The target was the alkaline-shock protein from Bacillota.

Target sequence: MKKLLGNNTKGVTAYGDNVLFSIIQLATLEISGVDSLVGKGVKMNIAAGIVNVSVTIKVRADVSCADVAFRVQNNIKRTLETTTDFKAGTIDVNILGVEFKEYKDINTL

Starting nanobody, numbered sequentially along the chain: QVQLVESGGGLVQAGGSLRLSCAASGSISSIRLMGWYRQAPGKQRELVAAITSRGNALYADSVKGRFTLSRDNAKNTVYLQMNSLKPEDTAVYYCNVRGDDSYWGQGTQVTVSS

Co-folded model of the target and the binder:
């Protein structure tokens, strides 16, 4: 049986938008290949129980941007729909940069 | 199902410290994230700090430099060390554990007097 984050259908959970933001932020940071969020990193729009999301990230240099974006999209959708009563609408992933671990030489493993 | 045991809350004077702990037990093999949220009277619940299974941590701006999250994977326990406490930190603090499902603790009161 799934735990409910809030049994609401009007775009405001019992816990509020701040929890929803953090769910999206952390679902993004879980993905291998994501280095960091840019700024707050998440914008969302909620209407009629549907959450539309835009995330902005930096990725590591040794990964496919398309693969990372796809996995981020899927994990945000899964996490939203399993932990809340919301449905995921559009999920845009914006990659603003590639993070080299500069002095560690990204090529060393 | 996952059981959470929270401890460490209480009353403390401004400038003081508290250490919260949250131990997870039960069906814990899928846990990907552990952390803390807080809710003050009349305000929305907000993230304080959380750490992923990869070791990435996210802190609220209001607590950076004062709060430190650590995780003991062997005990499935997360600790929140809260230093330099301010009256604005007064809230009920909730442990949150997430994997395929999400679980919340019952909350522990932290009160910081001026």
């Amino acid at each position: 049986m799934k735990k409910l984050l809030g049994n609401n259908t009007k775009g405001v959970t019992a816990y509020g938008d701040n929890v929803l933001f953090s769910i999206i932020q952390l679902a993004t940071l879980e993905i291998s290949g994501v280095d960091s969020l840019v700024g707050k990193g998440v914008k969302m729009n909620i209407a009629a129980g549907i959450v539309n999301v835009s995330v902005t990230i930096k990725v590591r240099a040794d990964v496919s941007c398309a693969d990372v974006a796809f996995r981020v999209q899927n994990n945000i959708k899964r996490t939203l729909e399993t932990t809340t009563d919301f449905k995921a609408g559009t999920i845009d992933v914006n990659i603003l940069g590639v993070e080299f671990k500069e002095y560690k030489d990204i090529n060393t493993l | 199902q996952v059981q959470l045991v929270e401890s460490g809350g209480g009353l403390v004077q401004a400038g003081g410290s508290l250490r919260l702990s949250c131990a997870a037990s039960g069906s814990i093999s899928s846990i990907r994230l552990m952390g803390w949220y807080r809710q003050a009277p009349g305000k929305q619940r907000e993230l304080v700090a959380a750490i992923t299974s990869r070791g990435n941590a996210l802190y609220a701006d209001s607590v950076k430099g004062r709060f430190t999250l650590s995780r003991d994977n062997a005990k499935n326990t997360v600790y929140l060390q809260m230093n330099s406490l301010k009256p604005e930190d007064t809230a009920v603090y909730y442990c949150n554990v997430r994997g395929d499902d999400s679980y919340w603790g019952q909350g522990t009161q932290v009160t910081v007097s001026s």

Nothing was measured experimentally; all structures and binding effects were computational predictions.

The first variant put tryptophan in place of Leu58 in CDR2 and asparagine in place of Asp101 in CDR3. The prediction was a large loss of binding. Leu58 had rested against the target's helical Gln25, Leu26 and Leu29, while Asp101 only grazed target Lys3. The variant could not be placed reliably, though a bulky indole may have crowded that patch.

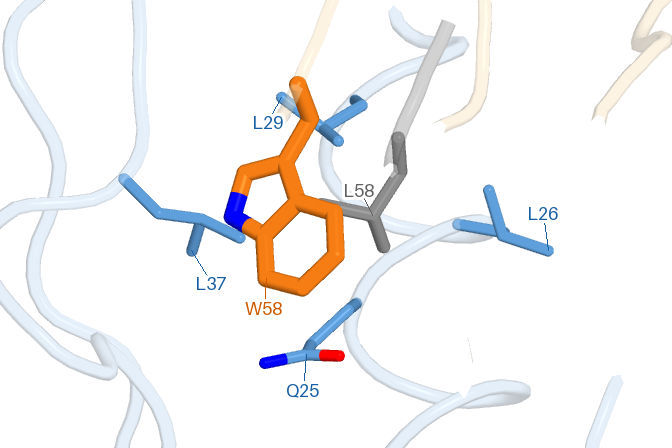
Tryptophan in place of Leu58 near target Gln25, Leu26 and Leu29, with the old side chain gray, the new one orange and target residues blue. Each close-up shows one of several predicted models, with close polar atoms joined by dashes; some don't hold up in repeat predictions, and the text doesn't count them.

The model estimated that histidine in place of Arg32 in CDR1, with glutamine in place of Tyr103 in CDR3, diminished binding. Arg32 had formed a salt bridge with target Glu30, which a shorter, mostly neutral histidine would struggle to replace; Tyr103 had merely brushed target Lys3. The resulting pose was uncertain.

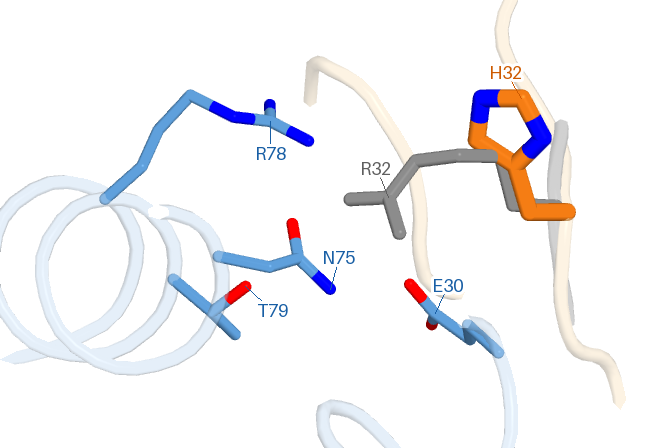
Histidine in place of Arg32, overlaid on the earlier pose, near target Glu30, Asn75, Arg78 and Thr79.

Introduced into CDR2, aspartate in place of Asn56 and valine in place of Leu58 produced a large predicted loss. Asn56 had hydrogen-bonded to the backbone of target Leu29. No dependable pose emerged, but aspartate lacks the amide donor, and valine may have been too short to cover the target's leucines.

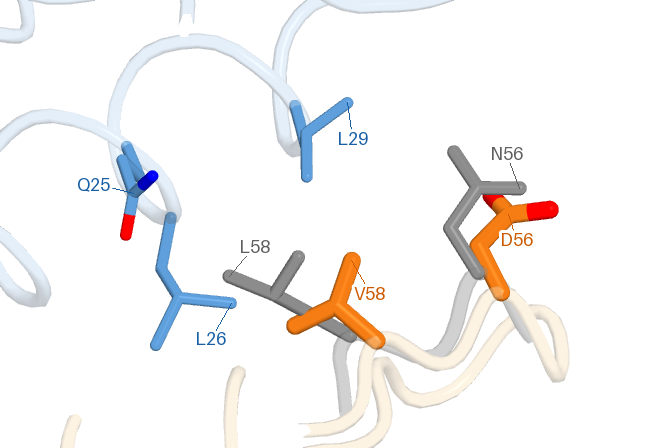
Aspartate at 56 and valine at 58, overlaid on the earlier pose, near target Gln25, Leu26 and Leu29.

With threonine in place of Arg98 and arginine in place of Ser102, both in CDR3, predicted binding worsened sharply. Arg98 had paired with target Glu30 and lain against Thr79, while Ser102 skimmed target Lys3 and Thr83. Without a credible complex, neither substitution could be singled out.

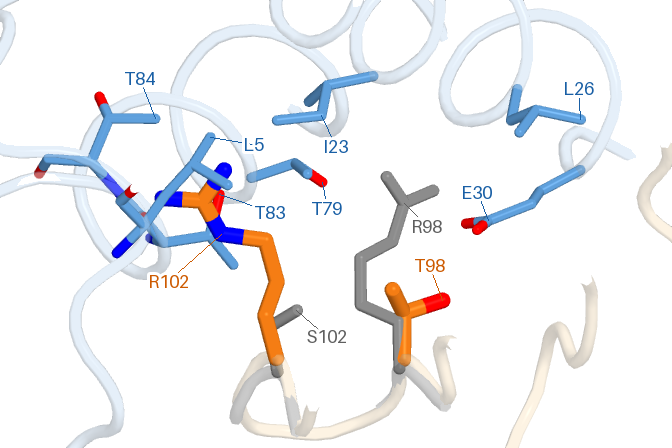
Threonine at 98 and arginine at 102, overlaid on the earlier pose, near target Glu30, Thr79 and Thr83.

A variant with serine in place of Thr52 in CDR2 and leucine in place of Tyr103 was expected to bind more loosely. The original residues had only faint contacts, with target Glu30 and Lys3 respectively, and the new pose was unresolved, so contacts did not explain the loss.

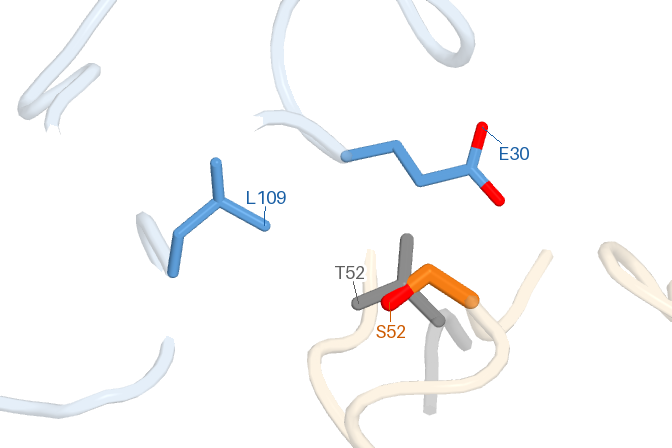
Serine in place of Thr52 near target Glu30 and Leu109.

According to the model, phenylalanine in place of Leu58 with glycine in place of Ser102 greatly decreased binding. No convincing arrangement was found. The ring may have fitted target Leu26 and Leu29 poorly, or glycine may have loosened CDR3.

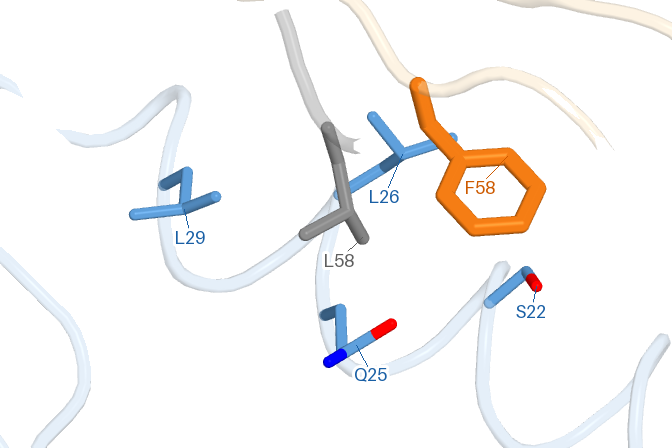
Phenylalanine in place of Leu58 near target Ser22, Gln25, Leu26 and Leu29.

For glycine in place of Ser102 with proline in place of Tyr103, the prediction was a large loss. Both original residues had lain at the fringe of the interface, by target Lys3. The pose was indeterminate, but glycine and proline both alter backbone preferences and may have reshaped the loop.

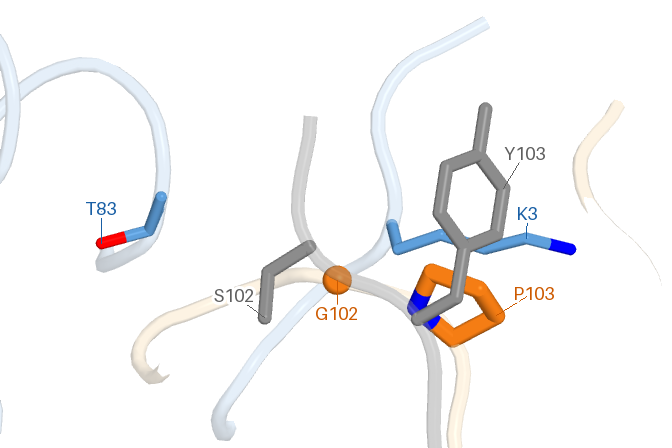
Glycine at 102 and proline at 103, overlaid on the earlier pose, near target Lys3 and Thr83.

The model estimated that isoleucine in place of Asp101 and lysine in place of Ser102 weakened binding. Together they made CDR3 more positive beside target Lys3. Repulsion was plausible, although no trustworthy structure supported it.

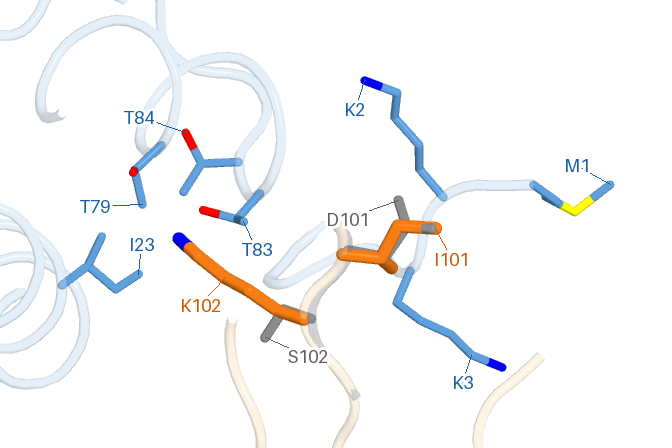
Isoleucine at 101 and lysine at 102, overlaid on the earlier pose, near target Lys2, Lys3 and Thr83.

Arginine in place of Asn56, with valine in place of Asp100 in CDR3, produced a large predicted gain. Position 56 exchanged its hydrogen bond to target Leu29 for bonds to the backbone of target Val34 and Asp35, suggesting that a longer, positive donor suited this acidic site. Position 100 went from grazing target Arg78 to grazing Thr82 and Thr83, and binder Arg32 gained a hydrogen bond to target Asn75. With both substitutions, this variant became the current lead.

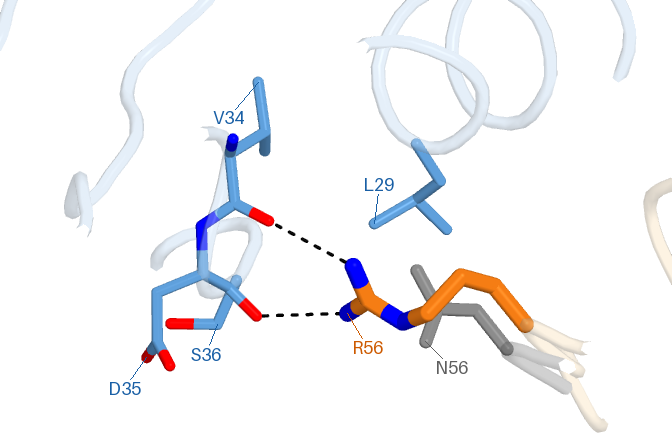
Arginine in place of Asn56 near target Leu29, Val34, Asp35 and Ser36.

With tyrosine in place of Leu33 in CDR1 and proline in place of Ser102, predicted binding improved. Tyrosine kept the leucine's packing against target Leu26, while position 102 left target Thr83 and lightly met Asn8 and Thr9. Binder Arg56 gained a salt bridge with target Asp35, and binder Arg98 a hydrogen bond to target Thr82, so the benefit may have been indirect. Both substitutions were carried forward.

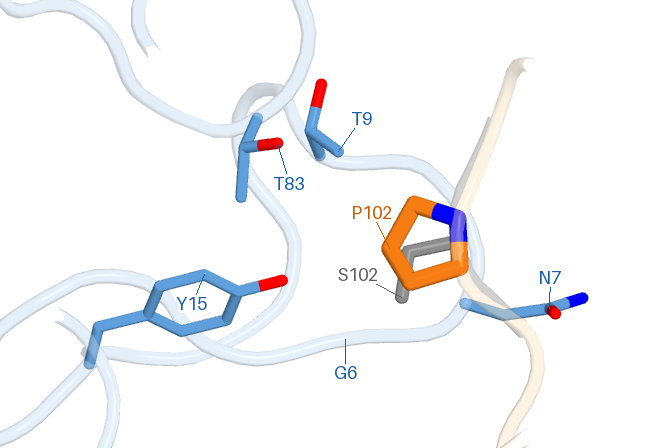
Proline in place of Ser102 near target Gly6, Asn7, Thr9 and Thr83.

A variant with serine in place of both Arg54 in CDR2 and Pro102 was expected to bind more loosely than the current lead. Arg54 had packed against and hydrogen-bonded to target Ser32, despite the like charge of target Arg60 nearby. Neither serine held a lasting contact, and the bonds newly gained by binder Arg56 and Arg98 disappeared.

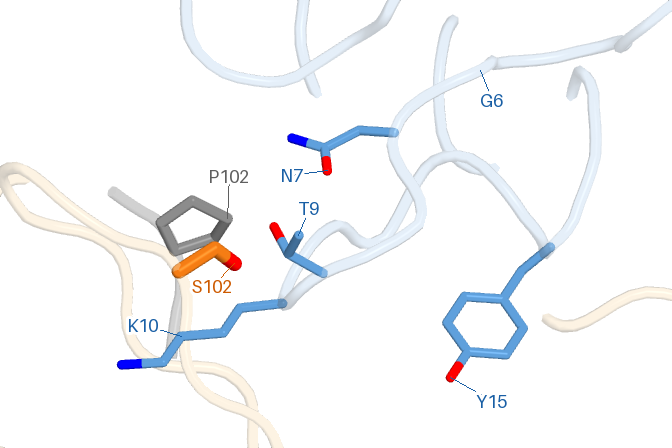
Serine in place of Pro102 near target Gly6, Asn7, Thr9 and Tyr15.

According to the model, leucine in place of Arg32 and proline in place of Tyr33 greatly decreased binding. Leu32 lost the arginine's salt bridge to target Glu30 and hydrogen bond to Thr79. Pro33 still met target Leu26, but the nanobody shifted, and framework Asp61 lost its salt bridge with target Lys40.

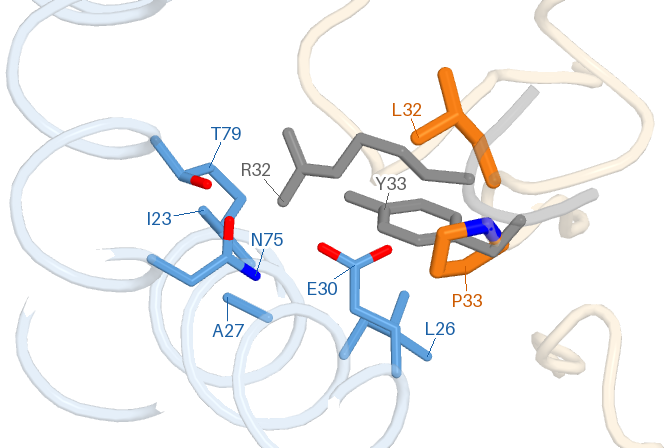
Leucine at 32 and proline at 33 near target Leu26, Glu30 and Thr79.

For asparagine in place of Leu58 and histidine in place of Pro102, the prediction was a large loss. Asn58 hydrogen-bonded to target Gln25 and still met Leu29, but gave up Leu26; His102 settled against target Ile23 and Thr83. The pose moved, breaking hydrogen bonds from binder Arg32 to target Thr79 and from framework Tyr37 to target Ser22. The new contacts apparently did not compensate.

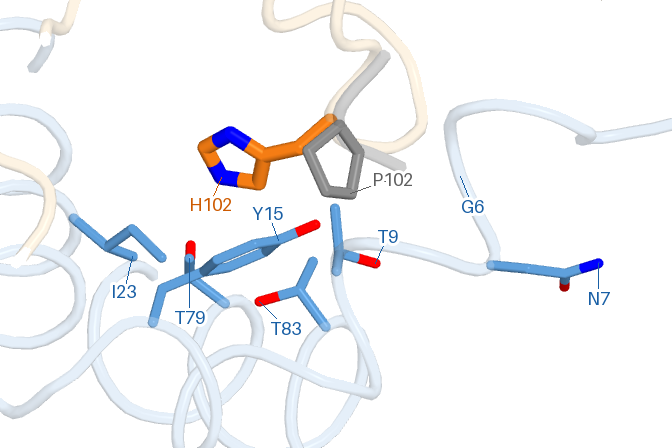
Histidine in place of Pro102 near target Ile23, Thr79 and Thr83.

The model estimated that tyrosine in place of Leu58 and asparagine in place of Tyr103 severely diminished binding. The complex could not be modelled with confidence. Tyr103 had made no stable contact in the current lead, so disturbed packing against target Gln25, Leu26 and Leu29 seemed the likelier cause.

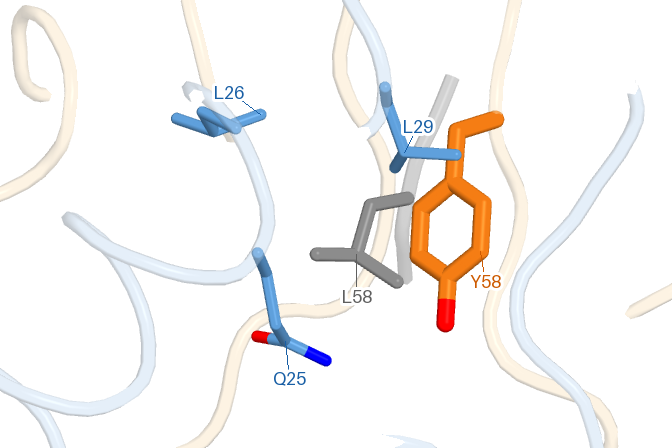
Tyrosine in place of Leu58 near target Gln25, Leu26 and Leu29.

Isoleucine in place of Ala57 in CDR2, with leucine in place of Arg98, produced a predicted gain. Position 57 made no sustained contact before or after. Leu98 replaced hydrogen bonds to target Thr82 and Thr83 with packing on Thr83, whose methyl group can suit a nonpolar partner. Binder Tyr33 now packed on target Glu30 and hydrogen-bonded to it and to the Ala27 backbone, perhaps outweighing the lost salt bridge of binder Arg56. This variant became the current lead.

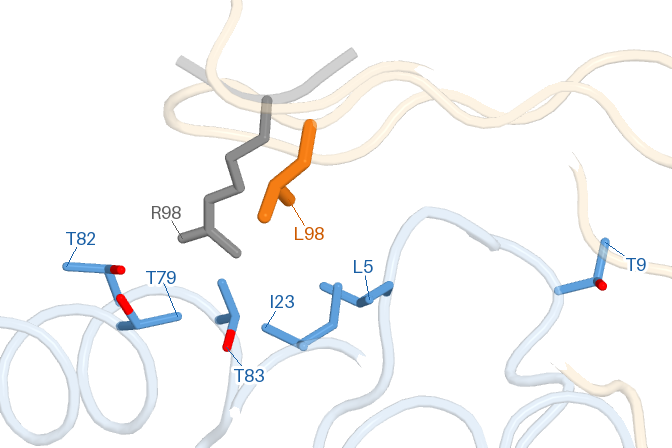
Leucine in place of Arg98 near target Ile23, Thr79, Thr82 and Thr83.

With glycine in place of Ser30 in CDR1 and serine in place of Arg54, predicted binding held about level. Position 30 stayed clear of the target. Ser54 removed the like-charge pairing with target Arg60 and grazed Glu30, while binder Arg56 gained contact with target Leu29. The current lead was retained.

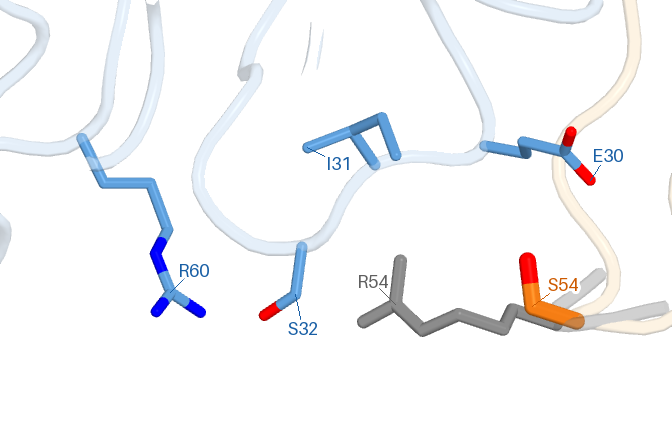
Serine in place of Arg54 near target Glu30, Ile31, Ser32 and Arg60.

A variant with valine in place of Ile28 in CDR1 and serine in place of Arg54 was expected to bind much like the current lead, and was not adopted. Position 28 made no lasting contact, and Ser54 behaved as before. Arg54 thus seemed dispensable here, hinting that the earlier double-serine loss arose from removing Pro102, although that background differed.

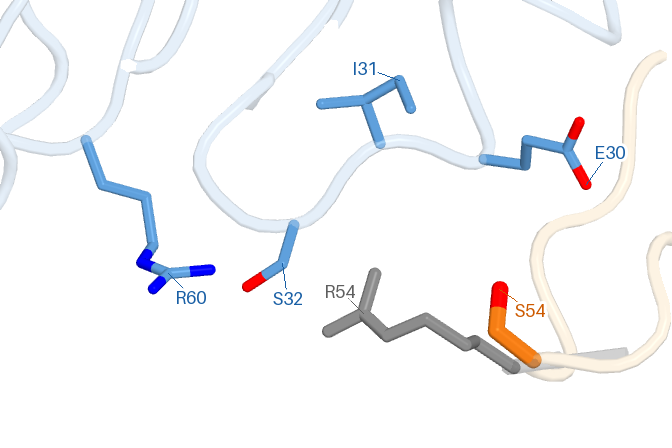
Serine in place of Arg54, in the Val28 variant, near target Glu30, Ser32 and Arg60.

According to the model, leucine in place of Arg32 and threonine in place of Val100 decreased binding. Thr100 brushed target Thr82 just as valine had. Leu32 escaped the like charge of target Arg78 but forfeited the bonds to Glu30 and Thr79, and binder Tyr33 lost its bond to the target backbone. A new hydrogen bond from binder Ser53 to target Glu30 apparently fell short of replacing them.

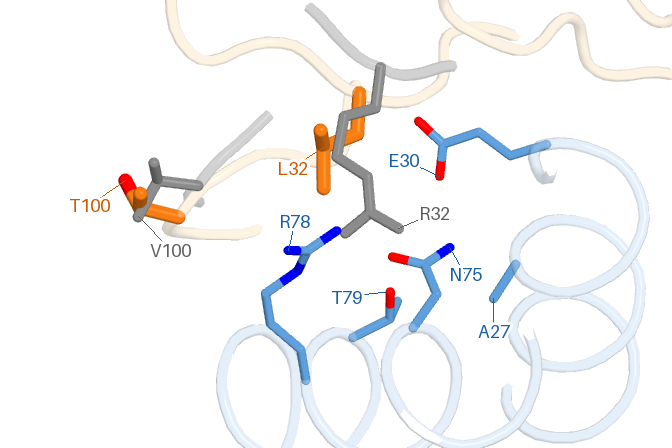
Leucine at 32 and threonine at 100 near target Glu30, Arg78 and Thr79.

The best design overall carried Tyr33, Arg56, Ile57, Leu98, Val100 and Pro102, and was predicted, with a confident interface, to bind far better than the start.

Final sequence: QVQLVESGGGLVQAGGSLRLSCAASGSISSIRYMGWYRQAPGKQRELVAAITSRGRILYADSVKGRFTLSRDNAKNTVYLQMNSLKPEDTAVYYCNVLGVDPYWGQGTQVTVSS

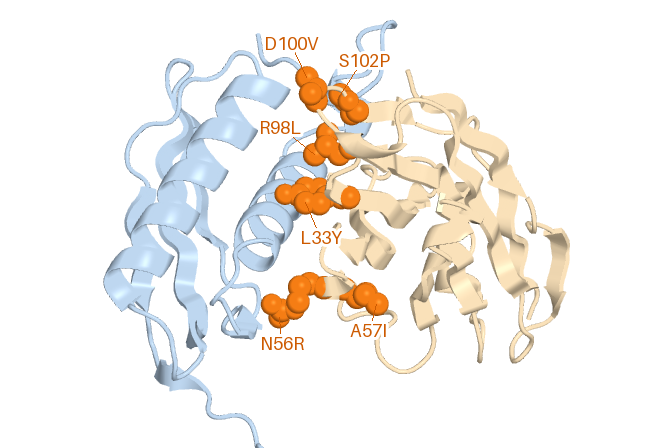
The final complex, with the target pale blue, the binder pale orange and side chains differing from the start as orange spheres.

The predictions favored nonpolar packing along the target's helices, bordered by polar bonds. Binder Leu58 and Ala50 covered target Leu26, while the untested framework residues Tyr37, Arg45, Leu47 and Trp104 lay over target Tyr15, Val19 and Ser22. Target Glu30 was best served by a positive arginine at binder position 32 and an aromatic hydrogen-bond donor, tyrosine, at 33. The best design also had a long donor at 56 for the backbone of target Val34 and Asp35, and leucine at 98 against target Thr83.

Every variant that replaced Leu58, whether with an aromatic, smaller or polar residue, fared far worse, and all that replaced Arg32 or Tyr103 lost ground. The predictions also discouraged aspartate at 56 and glycine or basic residues at 102, where proline was favored. Because substitutions always came in pairs, each of these preferences remained an inference.